# Shaping a Minibinder Against a Bacterial Acylphosphatase

An arginine projects from a helix of the target, an acylphosphatase from Alphaproteobacteria, offering a binder both a positively charged tip and a long hydrocarbon stem. Around it lie small nonpolar residues, loops with exposed backbone, and a strand bearing a lysine and an isoleucine.

Target sequence: MKEIAYSIRVTGHVQGVAYRAWTRSEAQLLGVRGWVRNRGDGSVEALVAGPEDRVKEMVAAMSEGPGAARVTDVWTEPAEPANVPQGFKITG

The starting binder, 87 residues long: DFLSKKELKIIKEHMKLIMKFAKEVKVSKKDRKEIKKKMKNAVKEADPSLTLKDILFMILGALIDVAVDKLSDYHFDLLINFILRNA

In silico complex, binder last:
């Protein structure tokens, strides 16, 4: 199966609202790999890889987020799936 | 009080599991107090627009905010699976 990857940046009210824990849970359910972290500017950054339909579902879910989050924008950039580690971790 | 007795029981079990894991991974007494305070605030400040699932994730977020570097995949998987089974 062909894999794709995205580097993702999420802005809005997305820190202190369990976004990272929720993201790991969604990644586990959808079967995508990578990581998620908080950034110093208040945004959340992620790297996500897997089957194309699953990665696109993951990005769509991240645009919504958990109930306490208020997502303003989601920015994506294509990334190389081979460079994305196995598993899904909260790195920061 | 918008949380049912069943929901409060699930919340208490989640918090207990989090505190057990914090102790297992050697989170300091100071940081365990911080985690407990954050978890209680998440419940206290929850409003009726939040689901039980949202509240359980907020409670897990308290542990992550204080001690993410000490948590293994095993602990994350157990806590996330608790949320998914109960909400």

None of these binders has been made or assayed, and every structure and outcome is computed.

The binder meets the target mainly through its third and fourth helices. Each design below mutates the running best, initially the starting binder, and is compared with it.

## The charged patch and the loop edge

The first design has glycine in place of Asp73, in the binder's fourth helix, and is predicted to be far inferior to the running best. Aspartate forms salt bridges with the target's Arg24 and Lys89, whereas glycine offers only a backbone hydrogen bond to Arg24. The lost charge is a likely cause, and glycine may also loosen the helix.

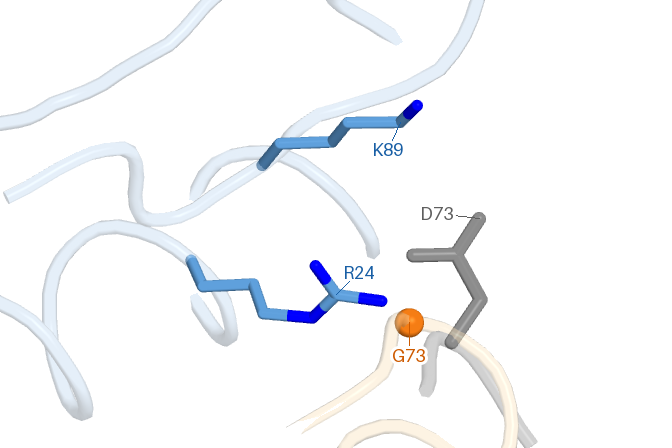
Glycine (orange) in place of Asp73 (gray), with the target's Arg24 and Lys89 in blue. Each close-up shows one of several predicted models, with close polar atoms joined by dashes; the discussion ignores those that don't recur across predictions.

Isoleucine in place of both Asp54, in the third helix, and Leu84, in the fourth, strongly disfavors predicted binding. Originally, Asp54 hydrogen-bonds to the backbone of the target's Gly67, and Leu84 rests on the target's Leu29. The mutant cannot be placed reliably on the target, so its contacts are unknown and neither mutation can be singled out.

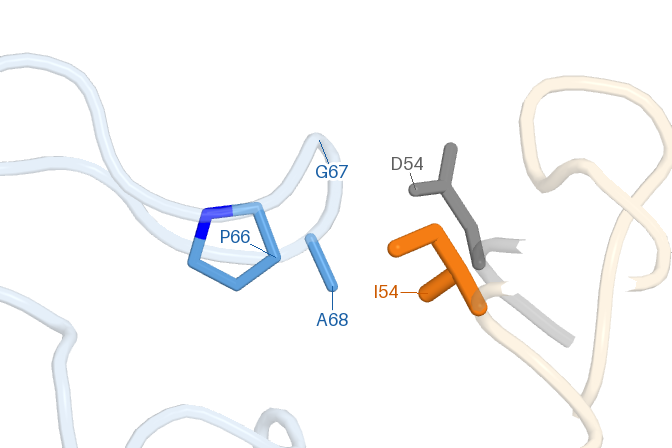
Isoleucine in place of Asp54, with the target's Pro66, Gly67 and Ala68.

With isoleucine in place of Leu50 and glutamate in place of Asp73, modelled binding appears diminished. Leu50, in a binder loop, lies against the target's Ala68, while isoleucine finds no lasting partner. Glutamate keeps the salt bridge to the target's Arg24 but merely leans on Lys89. The longer acid may fit less well, although either mutation could be responsible.

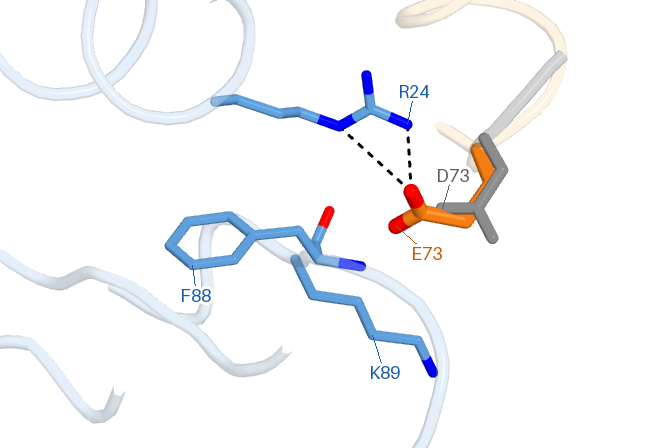
Glutamate in place of Asp73, with the target's Arg24, Phe88 and Lys89.

Tryptophan in place of Asp73 is expected to make the binder far inferior to the running best. Its ring lies against the target's Arg24, Lys89 and Ile90 but forms no salt bridge. The binder's Val68 also loses Ile90, and its Met58 shifts from the target's Val17 to Ala68. Added surface seems a poor substitute for complementary charge.

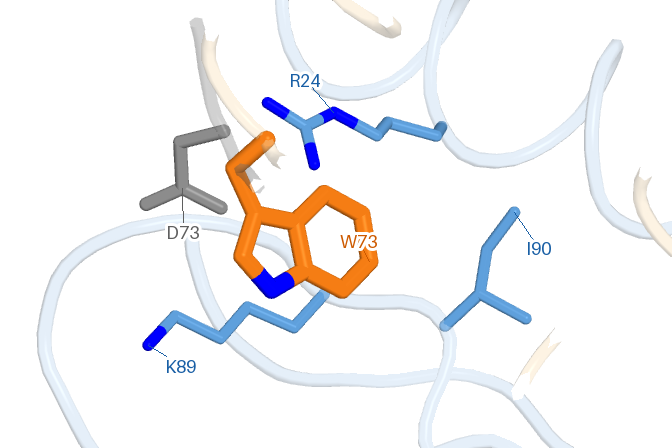
Tryptophan in place of Asp73, with the target's Arg24, Lys89 and Ile90.

## The third helix and its neighbors

Tyrosine in place of Ile64, in the third helix, disfavors predicted binding. Isoleucine touches the target's Ala21 and Ile90; tyrosine keeps Ile90 and hydrogen-bonds to Arg24. Elsewhere in the binder, Asp77 loses its salt bridge to Arg24, Val68 loses Ile90, Met58 trades Val17 for Ala68, and Phe76 gains Ala21. The large ring probably unsettles its surroundings.

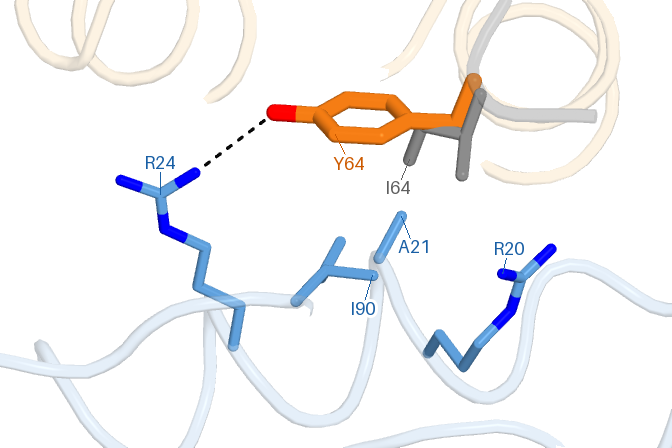
Tyrosine in place of Ile64, with the target's Arg20, Ala21, Arg24 and Ile90.

With leucine in place of Asp54, computed binding appears greatly diminished, and no dependable arrangement of the complex emerges. A leucine side chain cannot reproduce aspartate's hydrogen bond to the backbone of the target's Gly67. Because this mutation stands alone, it suggests that the polar contact helps anchor the binder, consistent with the earlier design carrying isoleucine here.

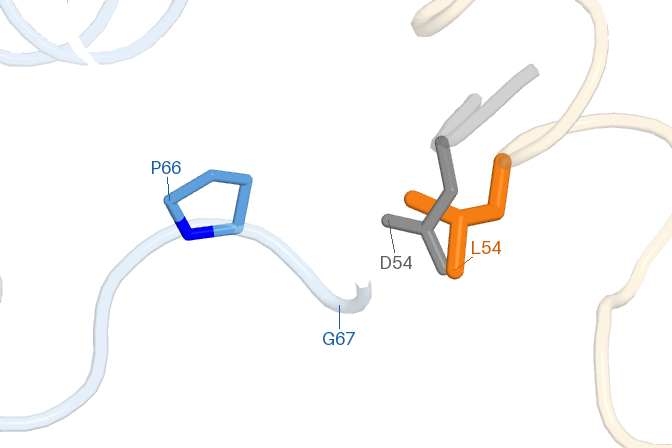
Leucine in place of Asp54, laid onto the earlier design's pose, with the target's Pro66 and Gly67.

Valine in place of Ile64 is predicted to make the binder far superior to the running best. One carbon smaller, valine keeps the target's Ile90 and gives up Ala21, which the binder's Phe76 now reaches. Together with the tyrosine result, this suggests a tight space suited to a small side chain. This design becomes the running best.

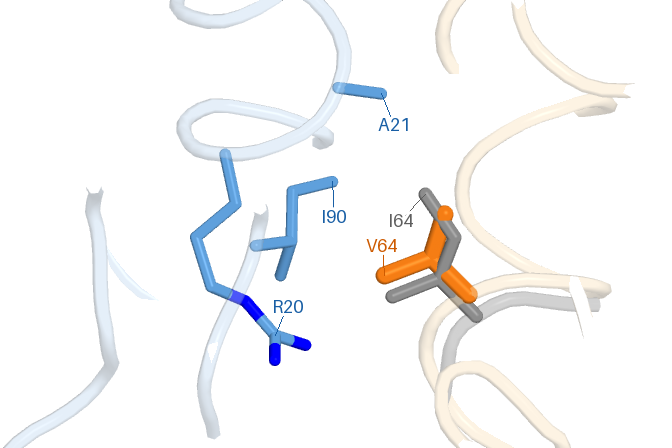
Valine in place of Ile64, with the target's Arg20, Ala21 and Ile90.

Proline in place of the binder's Val68, together with leucine in place of Phe76, has a neutral influence on predicted binding. Valine, in the third helix, rests on the target's Ile90, whereas proline only grazes Arg20. Phenylalanine, in the fourth, spans the target's Ala21, Arg24 and Ile90, whereas leucine keeps just Arg24. The pair is not retained.

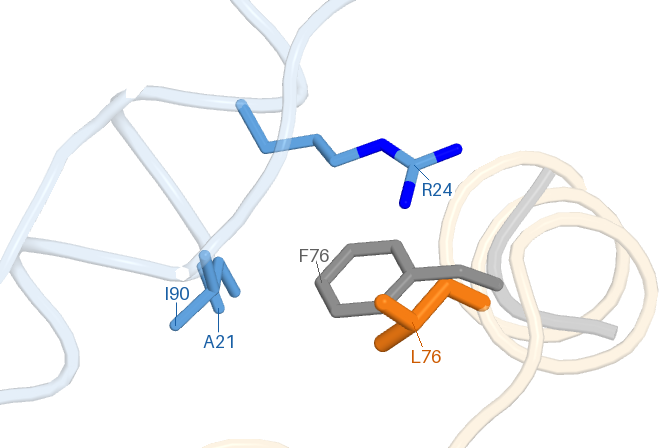
Leucine in place of Phe76 in the paired design, with the target's Ala21, Arg24 and Ile90.

With only leucine in place of Phe76, modelled binding appears enhanced. Packing again narrows to the target's Arg24, and the hydrogen bond to the target's Gln28 passes from the binder's Asn81 to Asp77. These contacts do not clearly explain the gain, but the comparison implies that proline cancels it in the previous design. Leu76 joins Val64 in the running best.

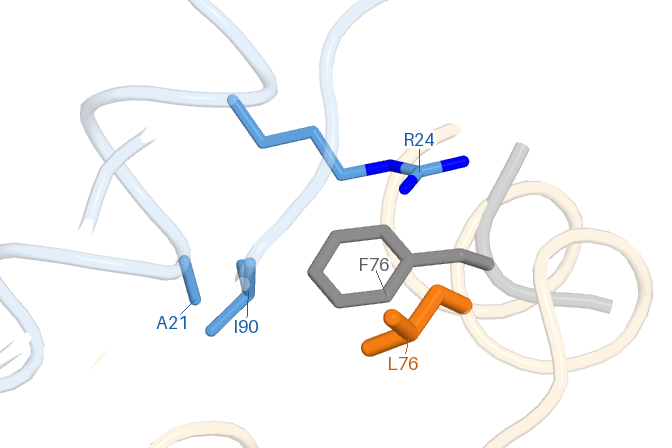
Leucine in place of Phe76 alone, with the target's Ala21, Arg24 and Ile90.

Asparagine in place of Met58, in the third helix, is expected to leave the binder far inferior to the running best. Methionine nestles against Val17 and Ala68 in the target's loops, while asparagine only brushes these and Ala18. A short, polar amide probably cannot cover this nonpolar patch.

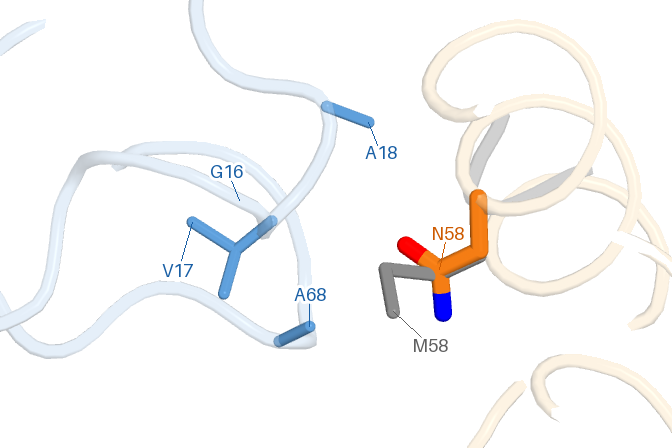
Asparagine in place of Met58, with the target's Gly16, Val17, Ala18 and Ala68.

## Along the target's helix

Asparagine in place of Asp73 disfavors predicted binding. The amide preserves packing against the target's Arg24 and hydrogen-bonds to it, but the salt bridges to Arg24 and Lys89 disappear. Since asparagine and aspartate have nearly the same shape, this is the cleanest indication that charge itself matters here.

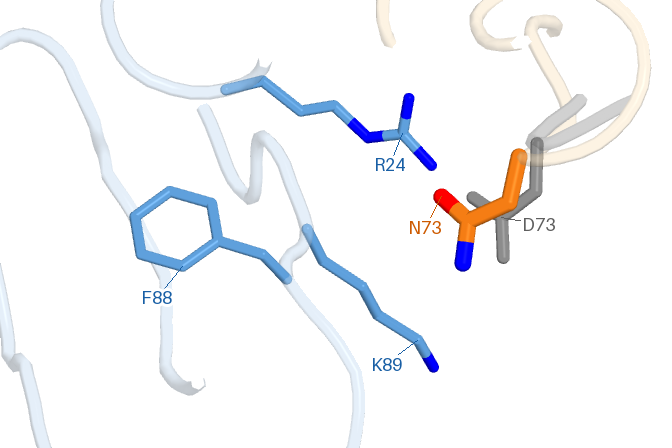
Asparagine in place of Asp73, with the target's Arg24, Phe88 and Lys89.

With isoleucine in place of Val64 and arginine in place of Leu84, computed binding appears diminished. Isoleucine regains the target's Ala21 alongside Ile90. Where leucine skims the target's Ser25 and Leu29, arginine lies against Leu29 and hydrogen-bonds to Gln28 and the Ser25 backbone. Undoing the favorable valine plausibly explains the decline, leaving arginine's own effect unresolved.

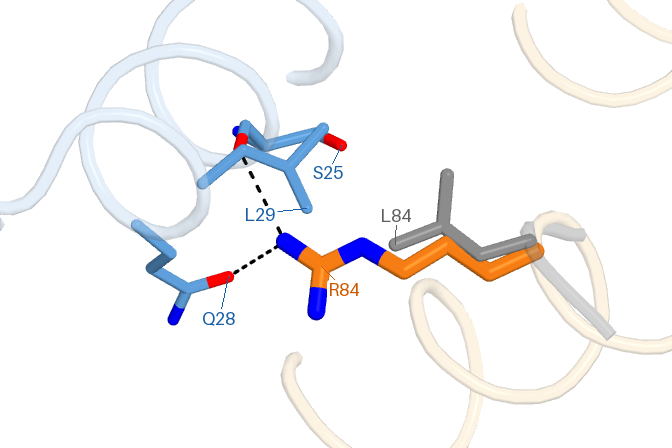
Arginine in place of Leu84, with the target's Ser25, Gln28 and Leu29.

Leucine in place of Gly61 and glutamine in place of Ile80 are predicted to make the binder far inferior. In the third helix, glycine hardly meets the target's Ala18, whereas leucine presses on it. In the fourth, glutamine keeps isoleucine's contacts with the target's Arg24 and Ser25 and adds a hydrogen bond to Arg24. Meanwhile, the binder's Leu50 and Met58 lose the target's Gly67 and Ala68, respectively. Leucine may wedge the surfaces apart, or glutamine may be costly to bury.

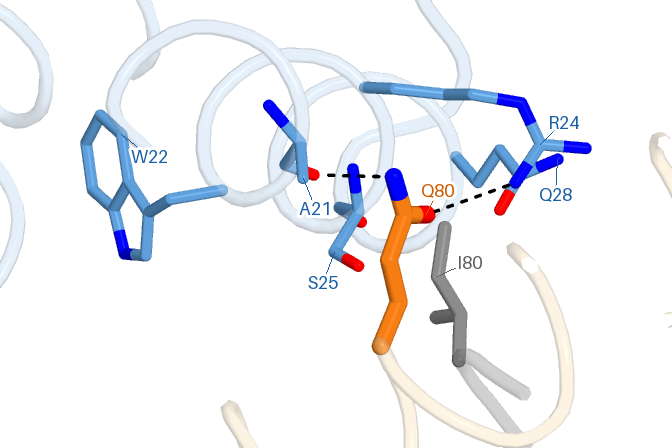
Glutamine in place of Ile80, with the target's helix around Arg24 and Ser25.

## The loop contacts and the periphery

Threonine in place of Leu50 has a neutral influence on predicted binding. Leucine touches the target's Gly67 in the running best, and threonine makes no persistent contact. This loop interaction therefore seems dispensable, although the running best keeps leucine.

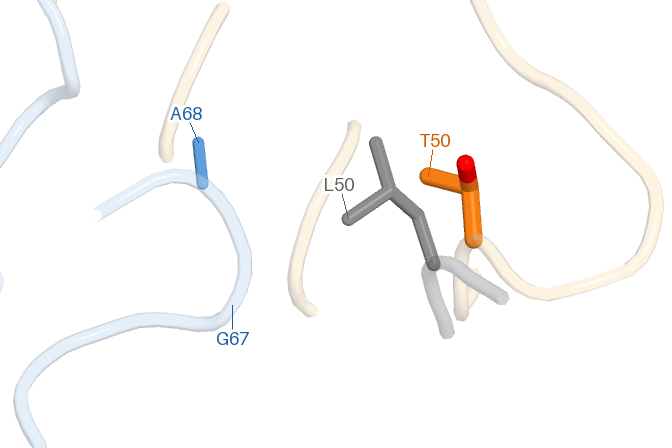
Threonine in place of Leu50, with the target's Gly67 and Ala68.

With valine in place of the binder's Ile18 and leucine in place of Met58, modelled binding appears enhanced. Position 18, in the first helix, has no stable contact with the target before or after. Leucine covers the target's Val17 and Ala68 just as methionine does. Its lower flexibility may help, but the contacts do not establish which mutation matters. Both enter the running best.

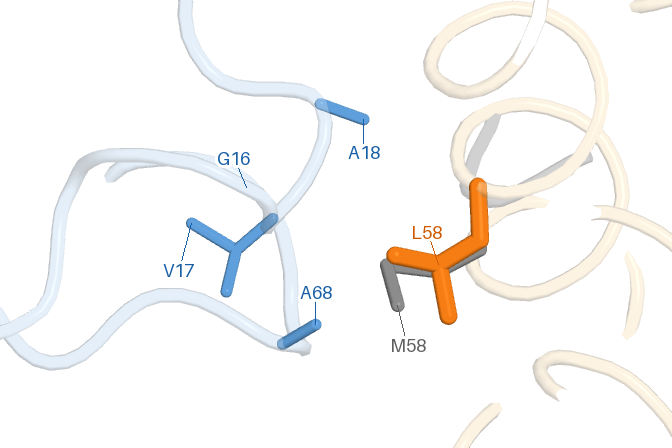
Leucine in place of Met58, with the target's Gly16, Val17, Ala18 and Ala68.

Serine in place of Asp77, in the fourth helix, is expected to leave the binder on par with the running best. A salt bridge to the target's Arg24 and a hydrogen bond to Gln28 give way to a hydrogen bond to Arg24. The binder's Asn81 picks up Gln28 and its Leu76 reaches Ile90, while its Asp73 loses the salt bridge to Lys89. Gains and losses may balance, and serine is not kept.

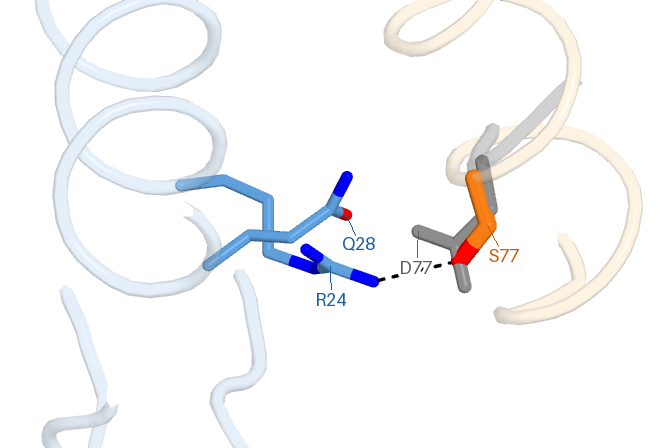
Serine in place of Asp77, with the target's Arg24 and Gln28.

Asparagine in place of Asp77 has a neutral influence on computed binding. It too hydrogen-bonds to the target's Arg24 and leaves Gln28 to the binder's Asn81. Aspartate stays, but its charge seems less important here than at position 73, even though both acids meet the same arginine.

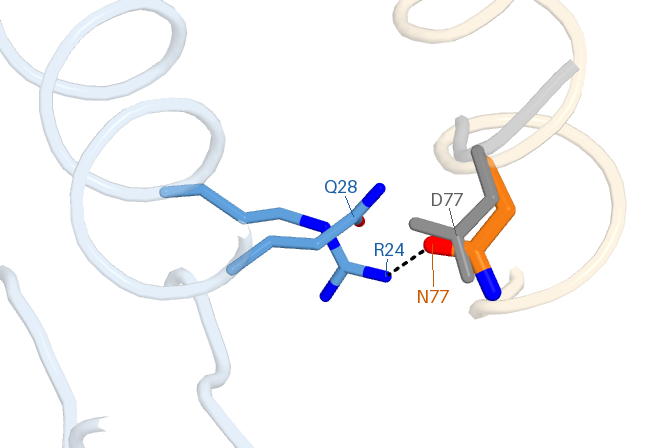
Asparagine in place of Asp77, with the target's Arg24 and Gln28.

With valine in place of the binder's Phe21, predicted binding appears unaffected. Neither side chain at this first-helix position engages the target consistently, which probably explains the tolerance. The binder's Leu76 gains contact with the target's Ile90 to no evident benefit, and the mutation is not carried forward.

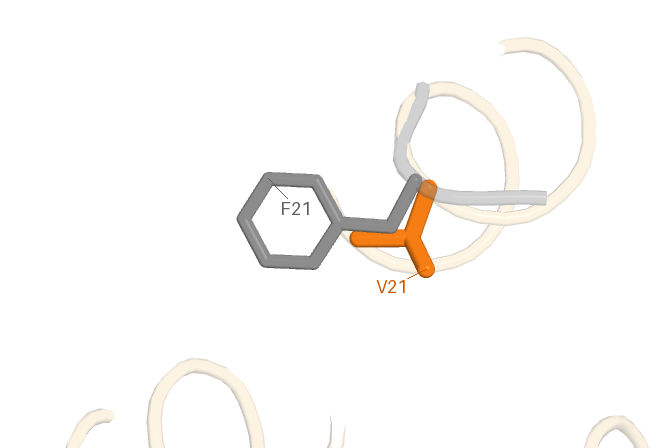
Valine in place of the binder's Phe21, with no target residue near enough to draw.

Proline in place of Leu50 and tyrosine in place of Leu58 are predicted to make the binder far inferior to the running best. Proline gives up leucine's contacts with the target's Gly67 and Ala68, while tyrosine keeps Ala68 but loses Val17. The binder's Asp54 also loses its hydrogen bond to Gly67. A stiffened loop, an oversized ring or both may dislodge that anchor.

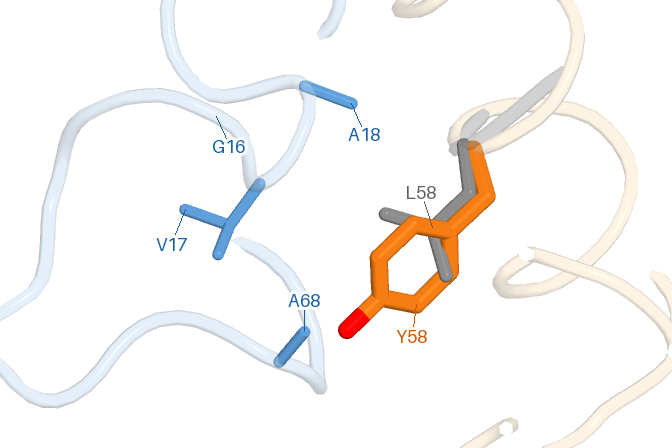
Tyrosine in place of Leu58, with the target's Gly16, Val17, Ala18 and Ala68.

## The whole interface

The best design overall carries valine in place of Ile18, leucine in place of Met58, valine in place of Ile64 and leucine in place of Phe76. Its predicted binding is far better than that of the start, and its interface is modelled with confidence.

Its sequence: DFLSKKELKIIKEHMKLVMKFAKEVKVSKKDRKEIKKKMKNAVKEADPSLTLKDILFLILGALVDVAVDKLSDYHLDLLINFILRNA

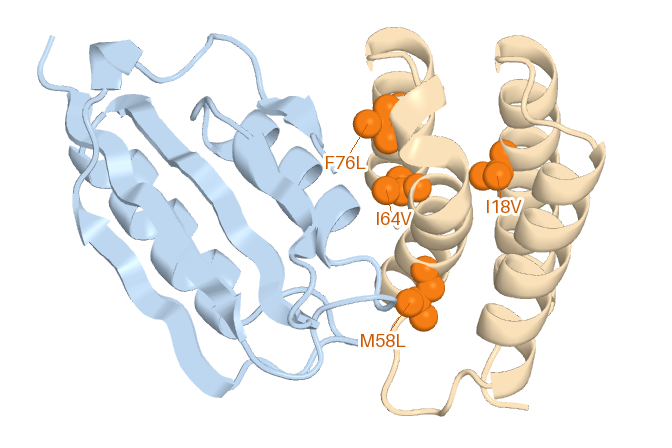
The final complex, with the target pale blue, the binder pale orange and side chains that differ from the start as orange spheres.

The predictions favor a binder anchored by aspartate at position 54, facing the target's Gly67 backbone, and at position 73, facing Arg24 and Lys89. Between these anchors they favor modest aliphatic side chains: valine at 64 against the target's Ile90, leucine at 76 against Arg24, and leucine or methionine at 58 over Val17 and Ala68.

The binder's Phe57 and Leu60 cover the target's helix around Ala21, and its Asp65 pairs with Arg20, but these positions are never varied. Binder positions 61, 68, 80 and 84 change only alongside others, so their preferences are less certain. Position 77 tolerates small neutral hydrogen-bonding residues, and position 50 accepts threonine.

The predictions argue against nonpolar residues at 54, loss of charge at 73, a short polar residue at 58 and bulk at 64. More tentatively, they also discourage a large ring at 58 and added bulk at 61. On this target, suitable size and charge appear to matter more than additional contact.